The target is shikimate kinase from Desulfovibrionaceae: MSRVYLIGPRACGKTTVGRILAEKLKFKFYDSDSLIVERAGCEIAAYVESHGWSGFRDLESAVLNGLSGKSEAVISCGGGIVVREENLFILRRNYTVYLKTDVQVLADRLSVEPEHGQRPSLTGKPLVEEIQQVLDEREDLYSGCATYIVDGAAAVDEICNQILNSYKSFEQGDI

The starting design is a minibinder of 74 residues: HPPSEFHKYATREEVRAAARRFQAVVERGGVDPGDVAEAARYLEQAQENIDSDPERANQAFFQLLVGLRKLEEQ

The site is largely helical. The target's Phe89 and Ile90 offer a hydrophobic patch, bordered by acidic Asp58, Glu85 and Glu86 and basic Arg84 and Arg93. The binder meets it with its third helix, its first helix and an opening loop. All structures and binding effects here are computed rather than measured, and may be mistaken. Each step compares a variant with the template, the best design so far.

What happens on changing the binder's arginine 69 to tryptophan? From the third helix, this arginine forms salt bridges with the target's Asp58 and Glu86 and rests against like-charged Arg84. The variant comes out far behind in the prediction, with no reliable bound arrangement. A bulky, neutral ring probably cannot stand in for a charge shared between two acids.

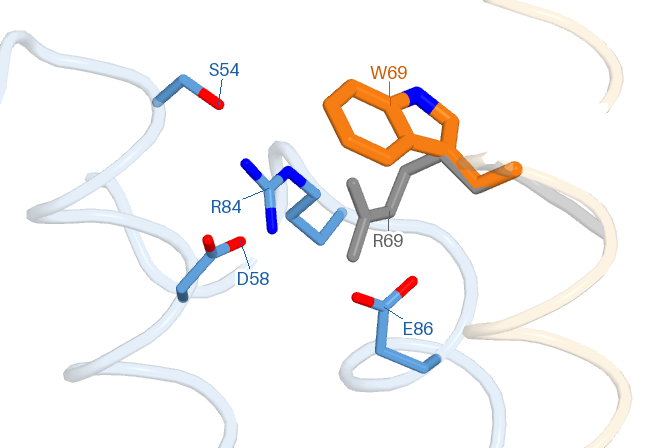
Arginine 69 to tryptophan, with the old side chain gray, the new one orange and the target's Asp58, Arg84 and Glu86 blue. Here and below, any dashes link polar atoms that lie close in one sampled model; the text counts only contacts that most of the models share.

How does the binder respond to lysine 8 to methionine together with leucine 65 to tyrosine? The loop lysine grazes the target's Met1 and Arg93, while the third-helix leucine lies against Glu86 and Phe89. The predicted effect is strongly negative, and the binder's placement becomes uncertain. Tyrosine may crowd the interface, though either replacement could be responsible.

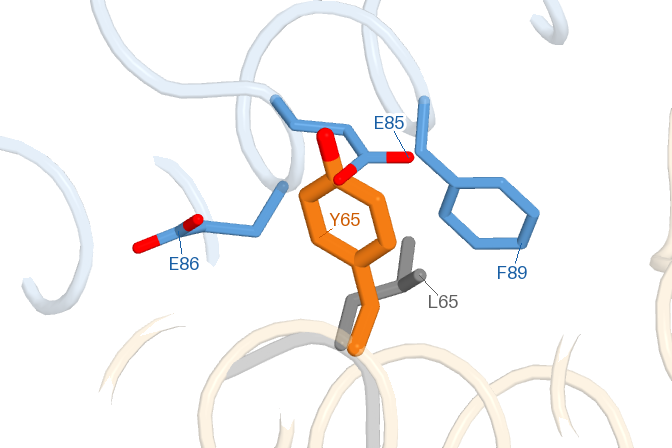
Leucine 65 to tyrosine, beside the target's Glu85, Glu86 and Phe89.

What about alanine 10 to aspartate, in the binder's loop? The alanine touches the target's Phe89. This replacement is predicted to boost binding and enters the template. The aspartate only brushes the target's Arg93, but the binder's Tyr9 now meets target Arg92, and its Thr11 and Gln59 form hydrogen bonds with target Arg93 and Asn65, respectively. The benefit may come from the loop settling differently.

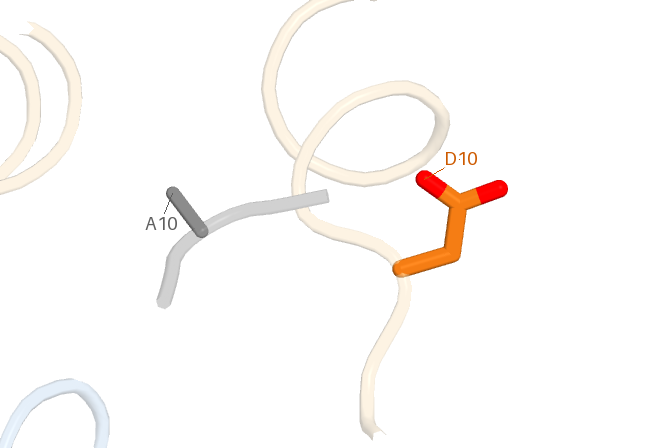
Alanine 10 to aspartate, with no target residue near enough to draw.

What follows from proline 3 to lysine plus phenylalanine 61 to tyrosine? In the template, the loop proline has no lasting contact, and the third-helix phenylalanine leans on the target's Phe89. The prediction is about level, so the template stays. Lysine reaches the target's Thr147 and Tyr148, and tyrosine still meets Phe89. However, binder Glu14 loses its salt bridge to target Arg93, and binder Leu65 leaves Phe89, so gains and losses may cancel.

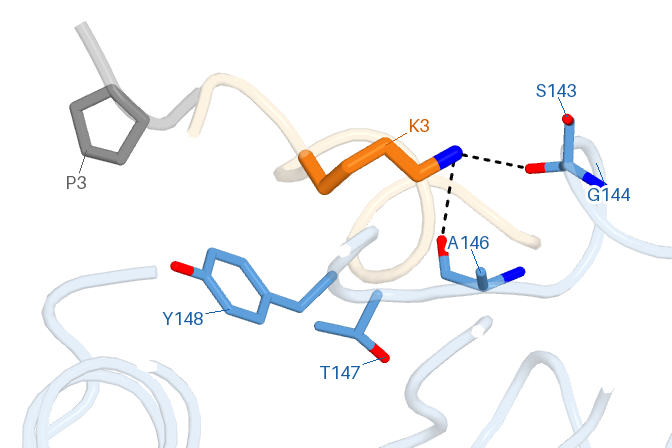
Proline 3 to lysine, near the target's Thr147 and Tyr148.

How does leucine 65 to histidine fare? This leucine now nestles against the target's Glu85, Glu86 and Phe89. The replacement is predicted to diminish binding sharply, and no dependable complex emerges. A rigid, polar ring probably fits this spot less well than an aliphatic side chain.

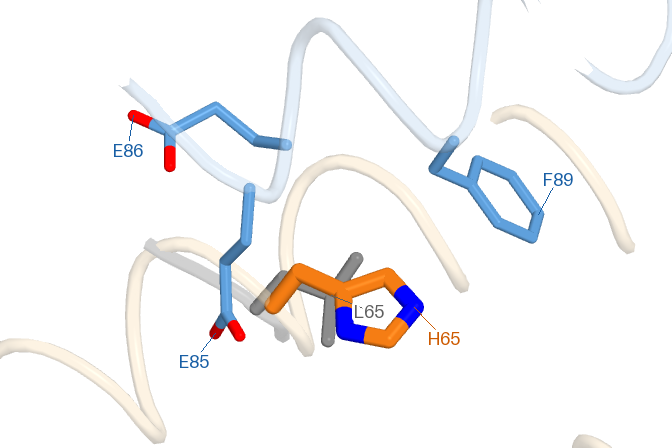
Leucine 65 to histidine, with the target's Glu85, Glu86 and Phe89.

What comes of pairing phenylalanine 22 to leucine with phenylalanine 61 to methionine? The former, in the first helix, has no regular target partner, while the latter contacts the target's Phe89. The pair comes out ahead in the prediction, and both are carried forward. Leucine stays off the interface, methionine keeps the Phe89 contact, and the binder's Glu14 now touches that ring too. Flexible methionine may fit it better, but this step cannot separate the two replacements.

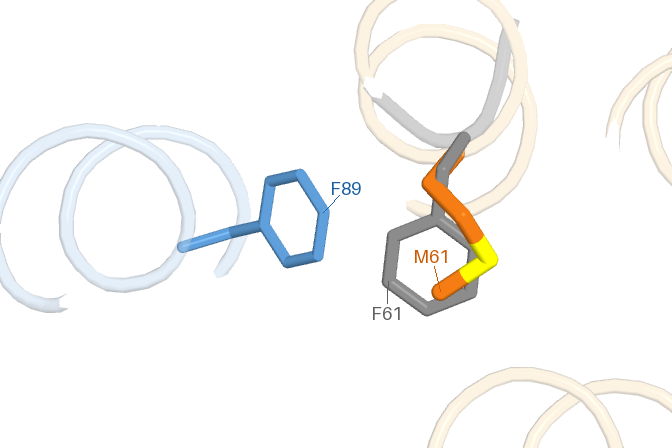
Phenylalanine 61 to methionine, next to the target's Phe89.

What if arginine 21 to glutamate accompanies methionine 61 to alanine? The first-helix arginine forms a salt bridge with the target's Glu85, and the methionine lies on Phe89. The predicted effect is negative and large, leaving no trustworthy placement for the binder. Setting acid against acid and shortening a hydrophobic contact could both contribute.

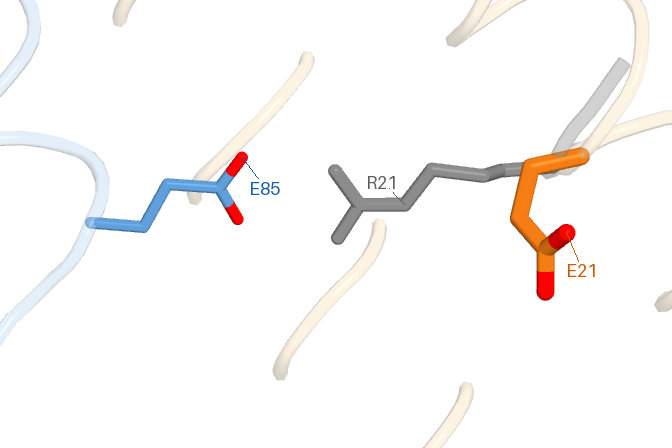
Arginine 21 to glutamate, by the target's Glu85.

Where does aspartate 10 to valine lead? In the current template, this loop aspartate makes no consistent contact. The variant comes out far ahead in the prediction and becomes the template. Valine sits against the target's Phe89, while binder Tyr9, Thr11 and Glu14 give up their respective contacts with target Arg92, Arg93 and Phe89. With more nonpolar surface than alanine or aspartate, valine probably covers the ring well enough to outweigh those losses.

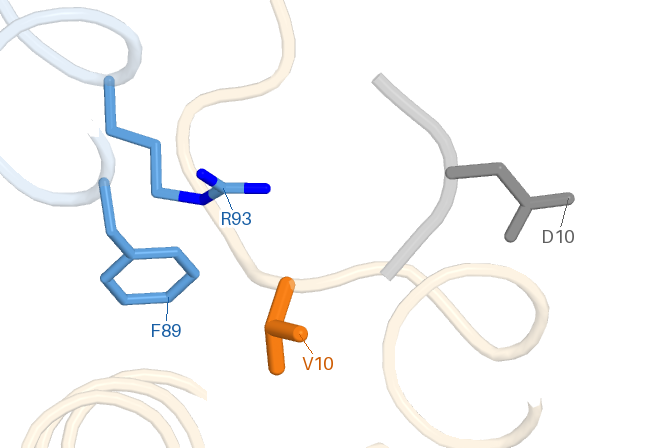
Aspartate 10 to valine, alongside the target's Phe89 and Arg93.

What does glutamate 14 to tyrosine do? This first-helix glutamate pairs with the target's Arg93. The replacement is predicted to diminish binding. Tyrosine lies against the target's Phe89 instead, which suggests that extra contact with the ring does not repay the lost salt bridge.

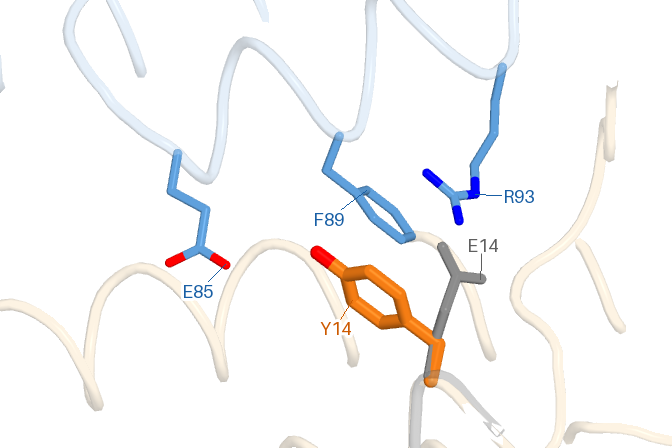
Glutamate 14 to tyrosine, with the target's Glu85, Phe89 and Arg93.

How do asparagine 58 to glutamine and valine 66 to asparagine act together? These third-helix residues touch the target's Phe89 and Glu86, respectively. In the prediction, the variant falls far behind. Both new side chains keep those partners, but binder Arg69 loses its salt bridge to target Asp58. That loss may matter, though it cannot be traced to either replacement alone.

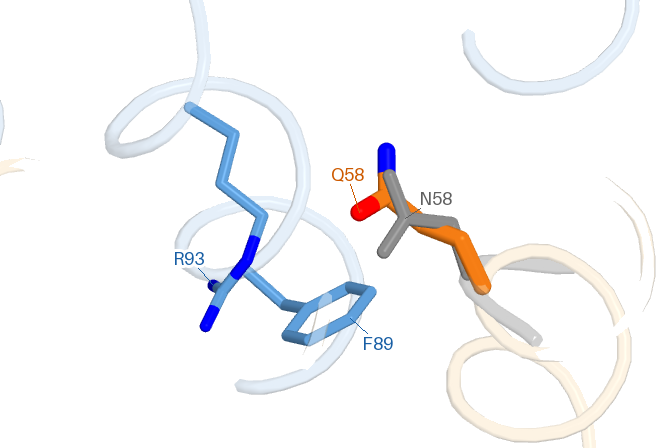
Asparagine 58 to glutamine, near the target's Phe89 and Arg93.

What is the effect of phenylalanine 62 to leucine? This third-helix ring spans the target's Ser61, Asn65, Glu86 and Ile90. The predicted effect is negative. Leucine touches the target's Glu86, Phe89 and Ile90 but misses Ser61 and Asn65, and the links from binder Gln59 to target Asn65 and binder Arg69 to target Asp58 disappear. The smaller side chain seems to fill the space only partly.

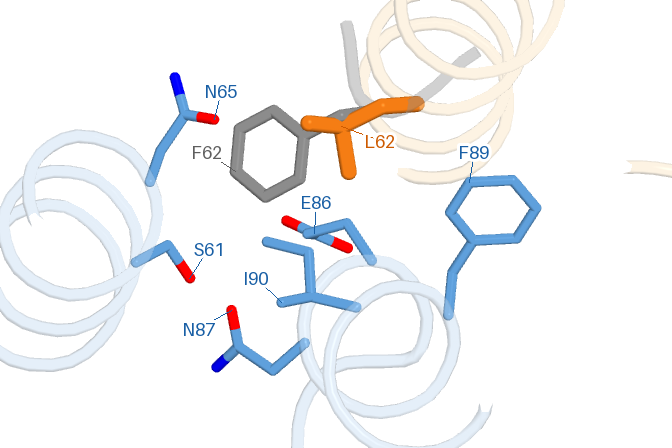
Phenylalanine 62 to leucine, among the target's Ser61, Asn65, Glu86, Phe89 and Ile90.

And phenylalanine 62 to asparagine? Against the same template, whose ring covers the target's Ile90 and its neighbors, this variant comes out far behind in the prediction. Asparagine forms a hydrogen bond to the backbone of target Glu86 and touches Phe89 and Ile90, while binder Gln59 loses its bond to target Asn65. Taken with leucine, this suggests that both size and hydrophobicity count here.

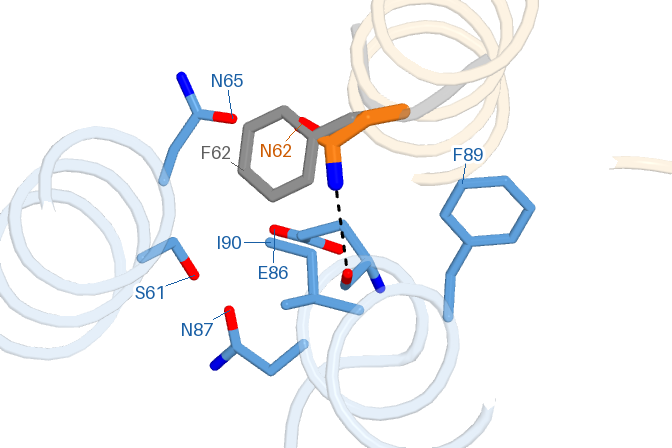
Phenylalanine 62 to asparagine, with the target's Asn65, Glu86, Phe89 and Ile90.

How does methionine 61 to tyrosine compare? The methionine rests on the target's Phe89. Tyrosine comes out behind in the prediction. It keeps that contact, and binder His7 even gains a backbone hydrogen bond to target Arg93, so the contacts do not explain the result. A flexible chain may simply follow the ring's shape better.

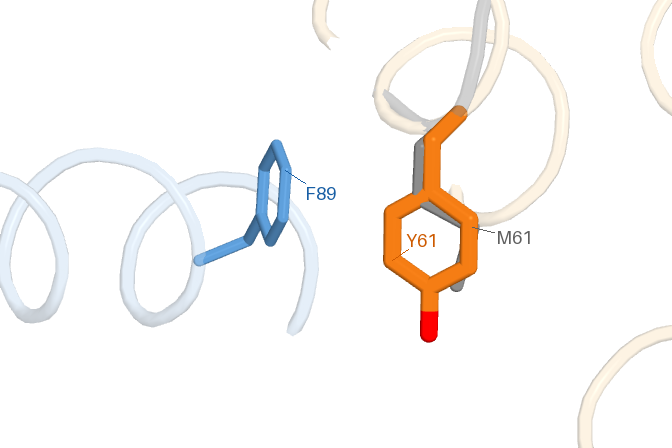
Methionine 61 to tyrosine, beside the target's Phe89.

What about histidine 7 to arginine? This loop histidine only skims the target's Arg93. Predicted binding is essentially unchanged, and the template is kept. Arginine makes just glancing contact with the target's Arg92 and Arg93, probably too little for its charge to matter.

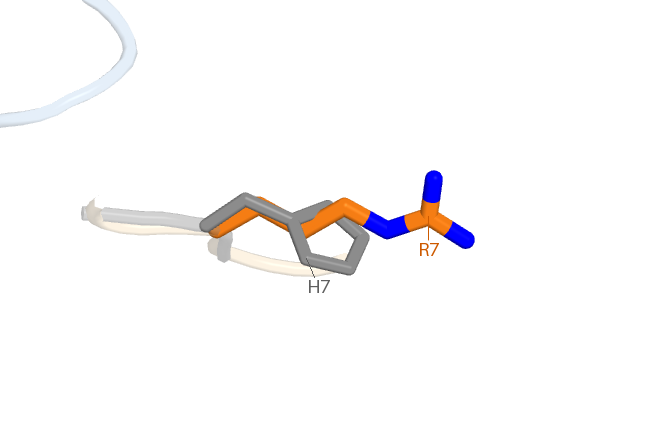
Histidine 7 to arginine, with no target residue close enough to show.

What results from phenylalanine 6 to valine combined with leucine 65 to alanine? The loop phenylalanine lies against the target's Arg93, Asn94 and Phe170, and the leucine against Glu85, Glu86 and Phe89. The pair is predicted to diminish binding greatly. Valine trades target Asn94 for Thr147, and alanine no longer reaches Phe89. Binder His1 picks up target Ile149, while binder Glu72 approaches the target's like-charged Glu85. Lost hydrophobic bulk is a likely cause, with each replacement's share unknown.

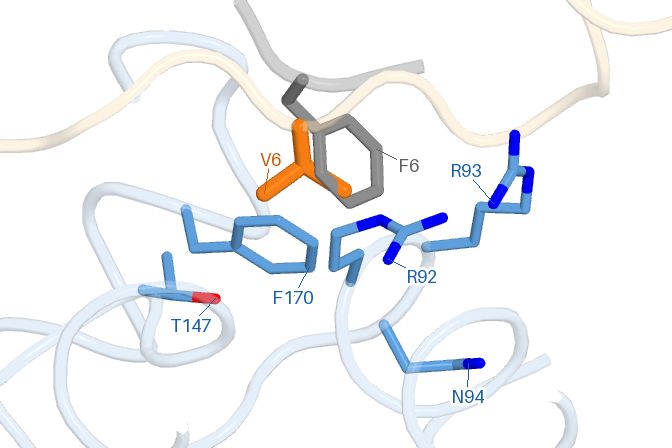
Phenylalanine 6 to valine, near the target's Arg93, Asn94, Thr147 and Phe170.

What happens with arginine 56 to glutamate? This third-helix arginine has no persistent contact with the target. The predicted effect is roughly neutral, so the replacement is not carried forward. Glutamate finds no partner either, although binder Lys8 now meets target Met1. The position is probably too far from the interface for a charge reversal to register.

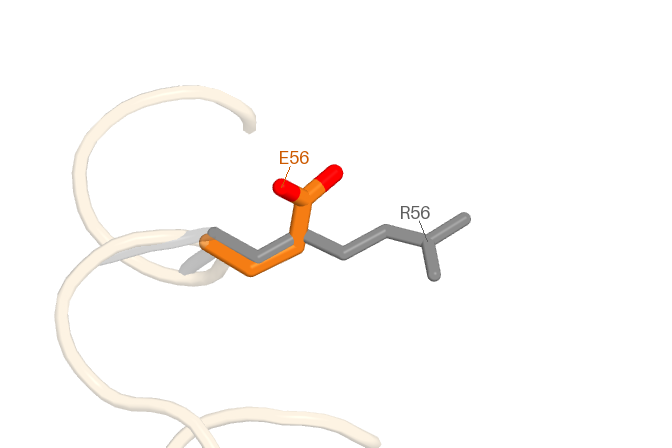
Arginine 56 to glutamate, with no target residue within drawing range.

The best design overall carries alanine 10 to valine, phenylalanine 22 to leucine and phenylalanine 61 to methionine. It comes out far ahead of the start in the prediction, with a confidently modelled interface. Its sequence is: HPPSEFHKYVTREEVRAAARRLQAVVERGGVDPGDVAEAARYLEQAQENIDSDPERANQAMFQLLVGLRKLEEQ

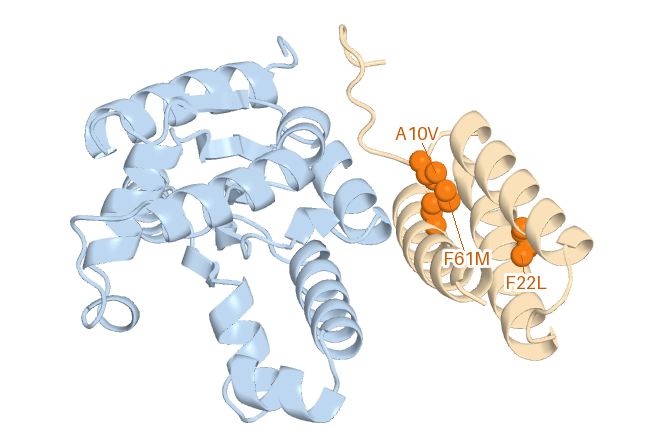
The whole final complex, with the target pale blue, the binder pale orange and the side chains that differ from the start as orange spheres.

For this target, the predictions favor surrounding its Phe89 with nonpolar, nonaromatic side chains: valine at binder position 10, methionine at 61 and leucine at 65. They favor a large hydrophobic ring at binder position 62, over the target's Ile90. Keeping the binder's Phe6, Asn58 and Val66 also looks prudent, though each is changed only as part of a pair.

Around that patch, the predictions favor complementary charges: binder Arg69 for target Asp58 and Glu86, binder Glu14 for target Arg93 and, on less direct evidence, binder Arg21 for target Glu85. They argue against trading the binder's salt bridges for aromatic bulk, putting polar rings at position 65, or making position 62 smaller or polar.